# Mutating a minibinder against an MmcQ/YjbR family protein

Target, a bacterial MmcQ/YjbR family DNA-binding protein: MDKQQLLDYCLMKPGSEQDYQSDWQADRVRVAEKMFALIGEAYGRPVISLKCGIELAEQLRDRHAEIIPGYYLNKAHWNSVYLDGALPDSQFYQLIDISYQLVVAGLSKKKRQELGI

Starting binder, 82 residues: QSKYEEMSEEELNRRLDRVIRFRERHGVRLPPPMLRKLEEILRARKPTRESREARVAVLESFYAIHADDEEEEEEEERRRRQ

Structure prediction before any mutation:
Amino acid sequence: MDKQQLLDYCLMKPGSEQDYQSDWQADRVRVAEKMFALIGEAYGRPVISLKCGIELAEQLRDRHAEIIPGYYLNKAHWNSVYLDGALPDSQFYQLIDISYQLVVAGLSKKKRQELGI
Amino acid sequence: QSKYEEMSEEELNRRLDRVIRFRERHGVRLPPPMLRKLEEILRARKPTRESREARVAVLESFYAIHADDEEEEEEEERRRRQ
């Protein structure tokens, strides 16, 4: 999986904004100032870190060697996914969608209205 | 970013305590430069100008990716206390 393709996909999400976090050596992607993706490294390998419901996060880790507990983040709610593994591109896009929707679901009705989402 | 530079010493230390508690509870990793700054801060007995700058840098960096989770946890704790 290509890092720029993932970043481009994240940025197609309504209200998404990206910046670079130099202390973390990672690209942060947010909606309404809330992070849904962090693209950096874990164990010297490129990863995308994504928010996930606790039960699904555990199931994904059990089924996919490429999916590990969130490297920098709360390991119950975040997975890190190796870009250089065998995971299909479509799976990455689905995981991004899940993370984005979880974060959006936590926004106030007023905030969703302000962003048109 | 600049909001931490304007905080009182008391508020900076209160925020730093929250970061330490969150890290201990969840086992989150810090980048090595930030971890070194945090360890220096914890060894300091008395706030200085150098310690203040390090505390601000650690807070800015930590909250850059942990703000949402940490704030949600603090809100949940507040609700439990009523």

The target site combines nonpolar residues (W24, M35, L38), a loop running from G70 to K75, and charged residues including D23, K34 and K51. The binder meets it mainly with helix 3 and the loop between helices 1 and 2. All structures and binding outcomes here come from computer prediction, not measurement. Each mutant is built on and compared with the working design, the best so far.

## 1. H26Y/S61Y

Would H26Y/S61Y make the binder better?

Result: Probably not; predicted binding is far worse. In the starting design, binder H26 hydrogen-bonds to target N74, and binder S61 to target D23 and W24. The mutant has no reliable modelled placement. Tyrosine may be too bulky for the serine's niche, though either mutation could be responsible.

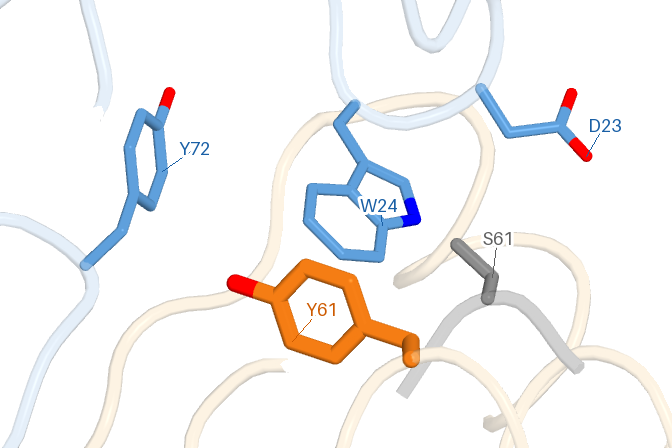
S61Y beside target D23, W24 and Y72, with the old side chain gray, the new one orange and target residues blue. Here and below, any dashes link polar atoms that lie close in one sampled model; the text counts only contacts that most of the models share.

## 2. R29E/D68Y

Does R29E/D68Y compromise recognition of the target?

Result: Yes, predicted recognition suffers. Binder R29 hydrogen-bonds to target Y43 and the Y71 backbone and lies against Y71 and Y72; glutamate keeps only the Y72 contact. Binder Y68 still touches target K34 but loses the aspartate's salt bridge and its hydrogen bond to the target M35 backbone. The salt bridge to target K51 passes from binder D69 to E72. The lost polar bonds plausibly outweigh relieving the repulsion between binder R29 and target K75.

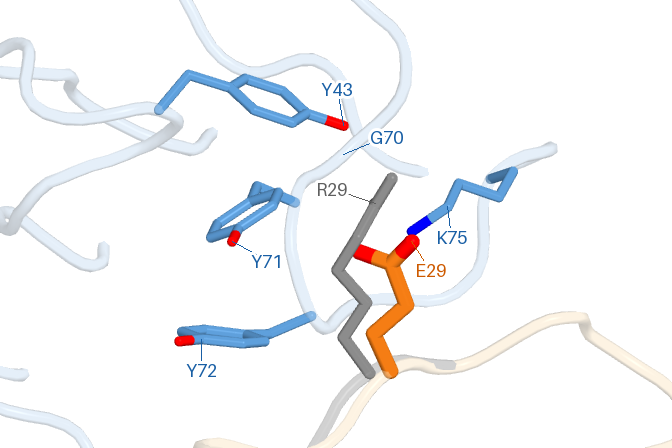
R29E with target Y43, Y71, Y72 and K75.

## 3. S61K/E72D

Would you keep the S61K/E72D mutant or drop it?

Result: Drop it; predicted binding falls sharply. The complex is too uncertain to read new contacts from. Binder E72 only grazes target K51, so suspicion falls on position 61, where a large side chain again replaces the serine that bonds to target D23 and W24.

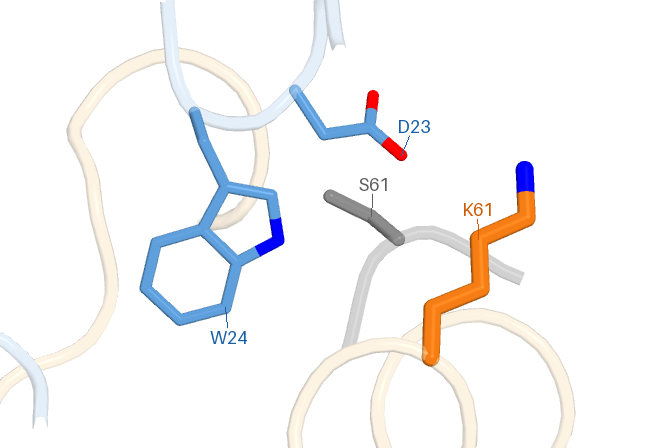
S61K next to target D23 and W24.

## 4. V28T/E72Q

Does V28T/E72Q weaken the interaction between binder and target?

Result: Yes, the predicted interaction is much weaker, with no dependable docking. Binder V28 rests against target L73, and threonine would put a hydroxyl into that greasy contact. This is a likely cost, although removing the charge of binder E72, near target K51, may contribute.

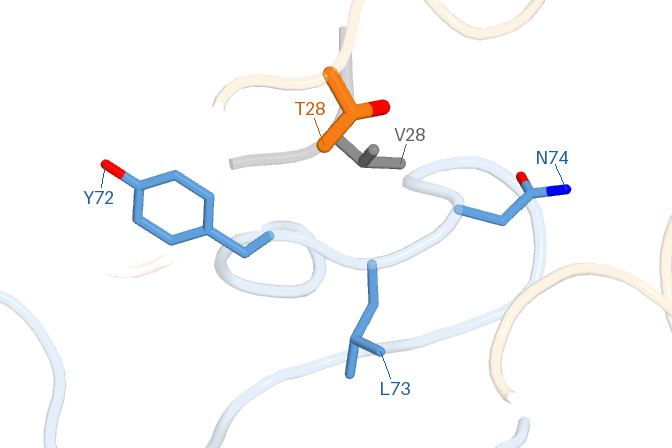
V28T near target Y72, L73 and N74.

## 5. F22Y/V28I

Would F22Y/V28I make the binder better?

Result: Probably, yes; predicted binding improves, and this becomes the working design. Binder I28 keeps the contact with target L73 using a larger hydrophobic side chain. Binder Y22 just reaches target N74, whereas phenylalanine had no lasting contact.

Binder L30, P33 and K37 now meet target W24, Q25 and D23, respectively. Meanwhile, binder R29 loses its bond to the target Y71 backbone, and binder P31 leaves target D23. The gain may reflect a resettled loop and cannot be assigned to either mutation alone.

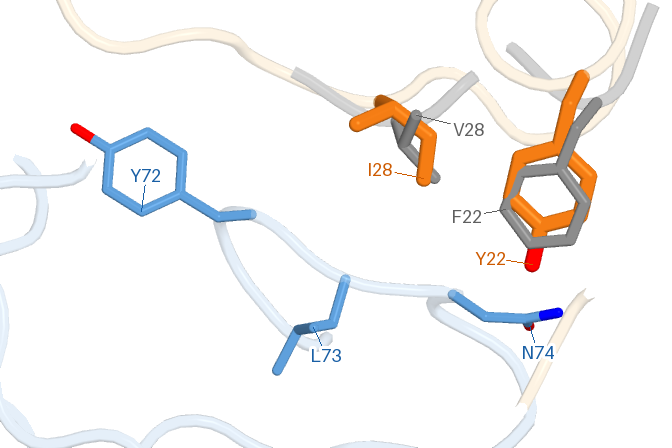
V28I and F22Y with target Y72, L73 and N74.

## 6. L30V/P32M/I65R

Does L30V/P32M/I65R compromise recognition of the target?

Result: Yes, predicted recognition is severely compromised, and no trustworthy complex emerges. Binder I65 sits among target W24, M35, L38 and L73, where arginine would probably bury a charge. Shortening binder L30 could also cost contact with target W24, while replacing binder P32, which only brushes target Q25, may unsettle the start of helix 2.

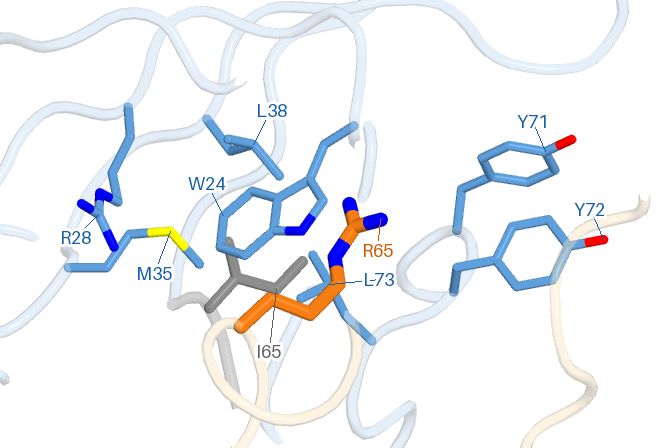
I65R among target W24, M35, L38 and L73.

## 7. I28A/K37E

Would you keep I28A/K37E or drop it?

Result: Drop it; binding is predicted to suffer greatly, and the binder's position becomes uncertain. Alanine removes most of the side chain that binder I28 lays against target L73. K37E turns a salt-bridge partner of target D23 into a like charge. Either could explain the loss.

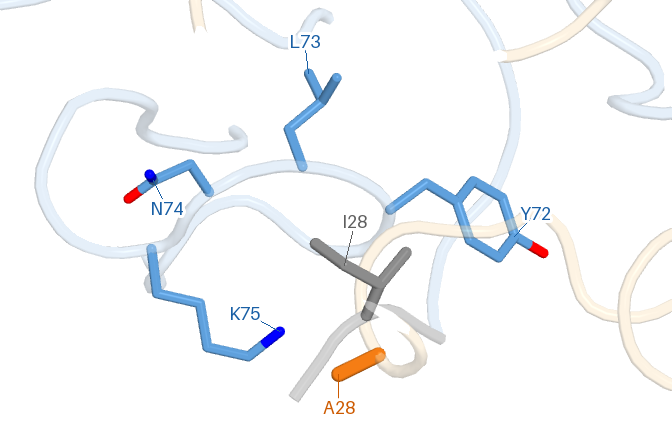
I28A near target Y72 and L73, with the mutant laid onto the earlier design's pose.

## 8. P31H/P33N

Does P31H/P33N weaken the interaction?

Result: No, the predicted interaction is essentially unaffected, so the working design stays. Binder H31 keeps proline's contacts with target W24 and Y72 and adds hydrogen bonds to target Q25 and the D23 backbone. Binder N33 trades contact with target Q25 for a bond to the target S22 backbone. Binder R29 regains its bond to target Y71, while binder F62 slips off target W24. The new bonds may merely replace bonds to water.

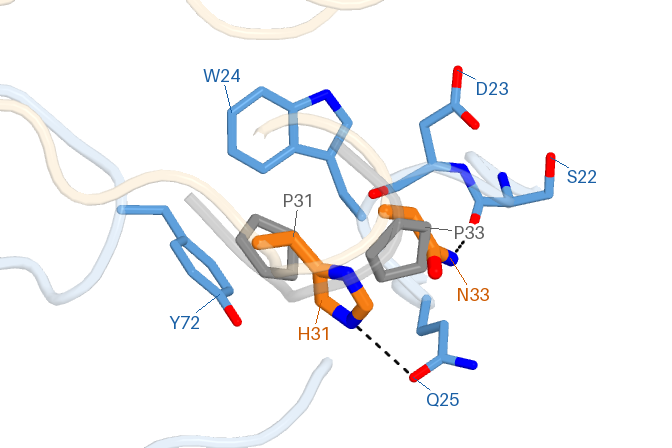
P31H and P33N with target S22, D23, W24, Q25 and Y72.

## 9. G27R/I65V/E70L

Would G27R/I65V/E70L make the binder better?

Result: Probably, yes; it is predicted to bind better and takes over as the working design. Binder R27 retains glycine's backbone hydrogen bond to target K75. Binder V65, though smaller than isoleucine, still touches target W24, M35, L38 and L73. Binder position 70 has no persistent target contact before or after. Binder Y22 gains a hydrogen bond to target N74, which may help, but the contacts do not show which mutation matters.

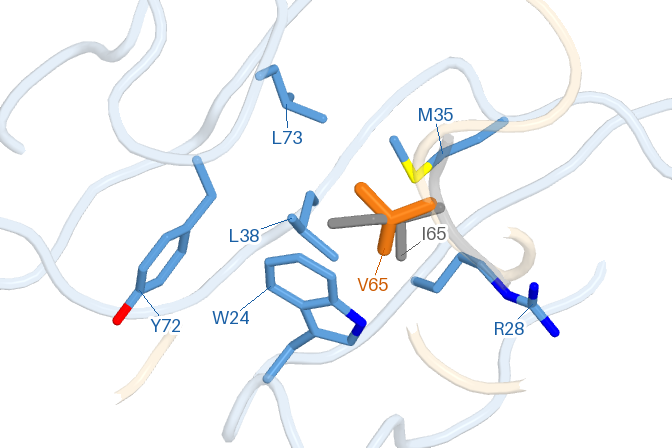
I65V among target W24, M35, L38 and L73.

## 10. R23I/A57S/E71R

Does R23I/A57S/E71R compromise recognition of the target?

Result: No, predicted recognition holds steady, and the mutations are not carried forward. None of the original binder residues engages the target consistently. Binder I23 stays clear, binder S57 skims target D23, and binder R71 brings a like charge near target K34. These positions seem peripheral enough to tolerate the changes.

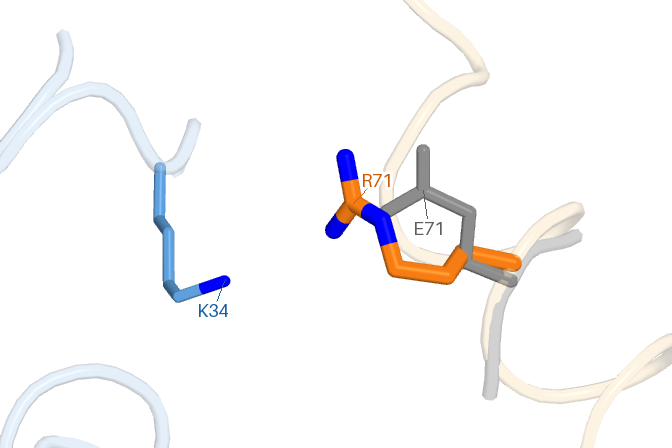
E71R near target K34.

## 11. M34L/A67G

Would you keep M34L/A67G or drop it?

Result: Either would do; predicted binding hardly shifts, so the working design stands. Leucine at binder position 34 keeps methionine's contact with target W24 but not with D23. Binder position 67 remains away from the target. The bond between binder Y22 and target N74 disappears, suggesting that it is not essential.

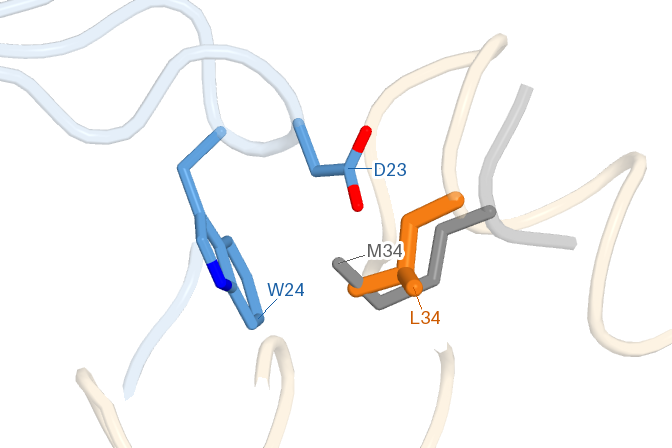
M34L beside target D23 and W24.

## 12. L30A/H66I

Does L30A/H66I weaken the interaction?

Result: Yes, the model predicts a far weaker interaction. Binder L30 leans on target W24, which alanine scarcely reaches. Binder H66 contacts target W24 and L73 and hydrogen-bonds to the Y72 backbone; isoleucine cannot make that side-chain bond and only grazes Y72. Binder V65 also loses target M35. Binder I28 picks up target Y72, apparently too little to offset the thinner cover around W24.

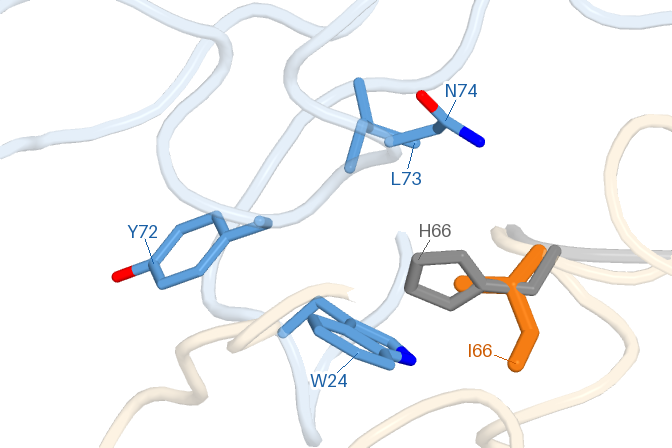
H66I with target W24, Y72, L73 and N74.

## 13. R27H/I28T/R29N

Would R27H/I28T/R29N make the binder better?

Result: Probably not; the prediction is much worse. Binder H27 loses the backbone bond to target K75. Binder T28 touches target Y72 and L73, but is more polar than isoleucine. Binder N29 stays against target Y71 and Y72 and bonds to K75 and the Y71 backbone, yet loses arginine's bond to Y43. Both mutants with threonine at 28 fare badly, as do both lacking R29, though neither change is tested alone.

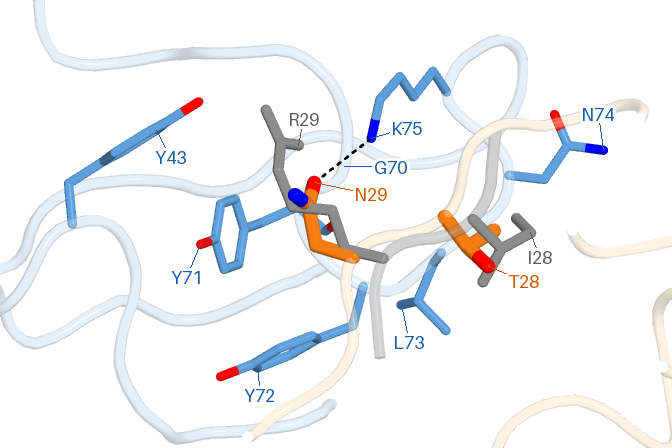
R29N and I28T with target Y43, Y71, Y72, L73 and K75.

## 14. P31M/F62W/D69M

Does P31M/F62W/D69M compromise recognition of the target?

Result: Yes, computed recognition drops steeply. Binder M31 adds target Q25 to proline's contacts, and binder W62 meets target W24 more fully than phenylalanine does. Binder M69 touches target L73, N74 and W78 but gives up aspartate's salt bridge to K51 and hydrogen bond to W78. Binder V65 loses target L73, and binder R29 loses target Y72, although new backbone bonds form elsewhere. The missing aspartate or crowding by the new tryptophan could be the cause.

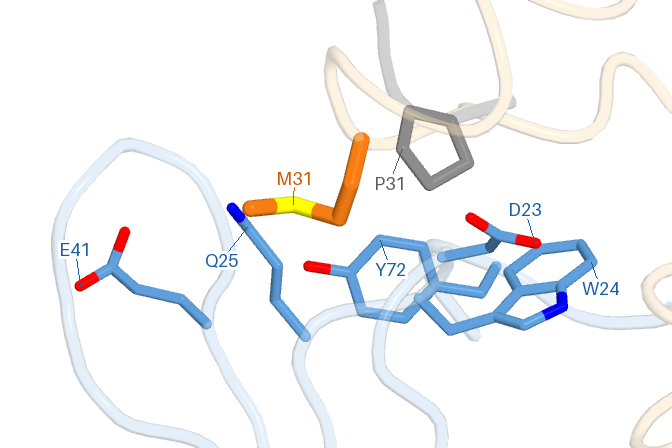
P31M near target W24, Q25 and Y72.

## 15. P31R/D68I

Would you keep P31R/D68I or drop it?

Result: Either way, predicted binding is about the same, and the working design is retained. Binder R31 preserves the contacts with target W24 and Y72 and hydrogen-bonds to Q25. Binder I68 touches target K34 without aspartate's salt bridge, but binder E71 now supplies one, and binder A67 also meets that lysine. This compensation, not seen with D68Y, may explain the tolerance.

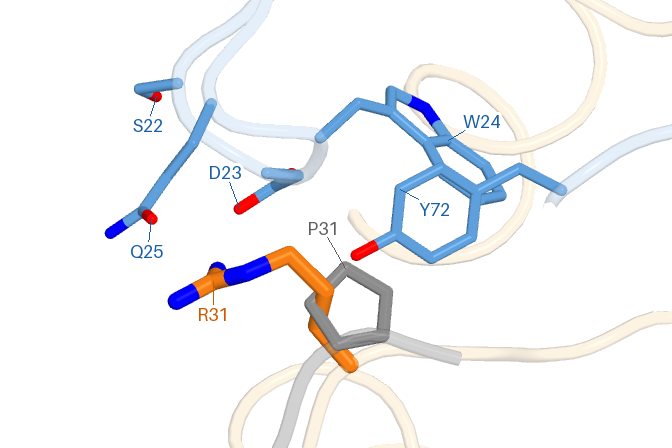
P31R with target W24, Q25 and Y72.

## 16. E5A/M34L

Does E5A/M34L weaken the interaction?

Result: No, the modelled interaction is about as strong, and the working design is unchanged. Binder position 5 makes no regular target contact as either residue. Binder L34 again keeps target W24 and loses D23, suggesting that the hydrophobic contact is the one that matters here.

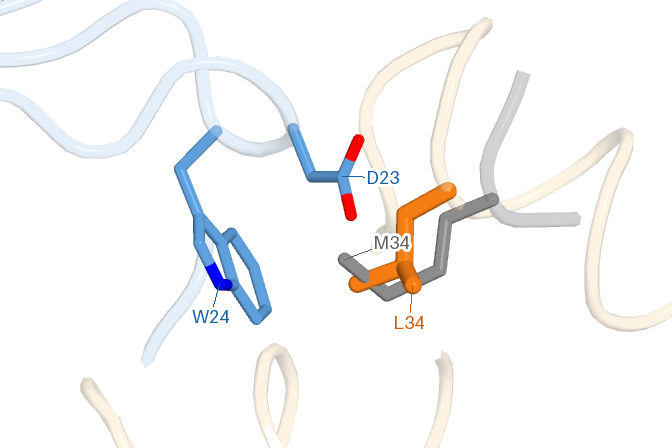
M34L next to target D23 and W24.

## The overall best design

Mutant 9 is the best, carrying F22Y/G27R/V28I/I65V/E70L. Its modelled interface is confident, and it is predicted to bind far better than the starting binder.

Final sequence: QSKYEEMSEEELNRRLDRVIRYRERHRIRLPPPMLRKLEEILRARKPTRESREARVAVLESFYAVHADDLEEEEEEERRRRQ

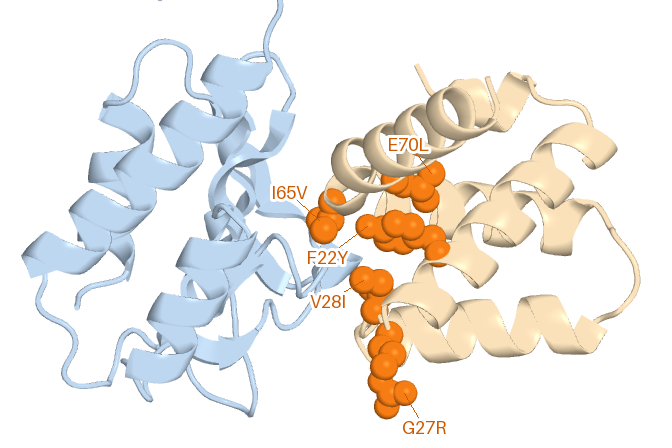
The final complex, with the target pale blue, the binder pale orange and side chains that differ from the start as orange spheres.

## What this target wants

Every mutant combines changes, so these preferences are inferred. The predictions favor a hydrophobic centre: isoleucine at binder 28 against target L73, valine or isoleucine at binder 65 among target W24, M35, L38 and L73, and leucine at binder 30 with methionine or leucine at 34 against target W24.

Around that centre, they favor specific polar partners. Binder S61 bonds to target D23 and W24, binder H66 to the target Y72 backbone, binder R29 to target Y43 and Y71, and binder D69 to target K51 and W78. Target K34 appears to suit an acidic neighbour, from binder 68 or 71. Binder Y22, R27 and L70 belong to the improved design, but their separate contributions are unknown. Binder 31 accepts histidine or arginine without predicted gain.

The predictions argue against large side chains at binder 61, a charge at 65, small or polar residues at 28, shortening L30, and trading the polar bonds of H66 or D69 for hydrophobic side chains.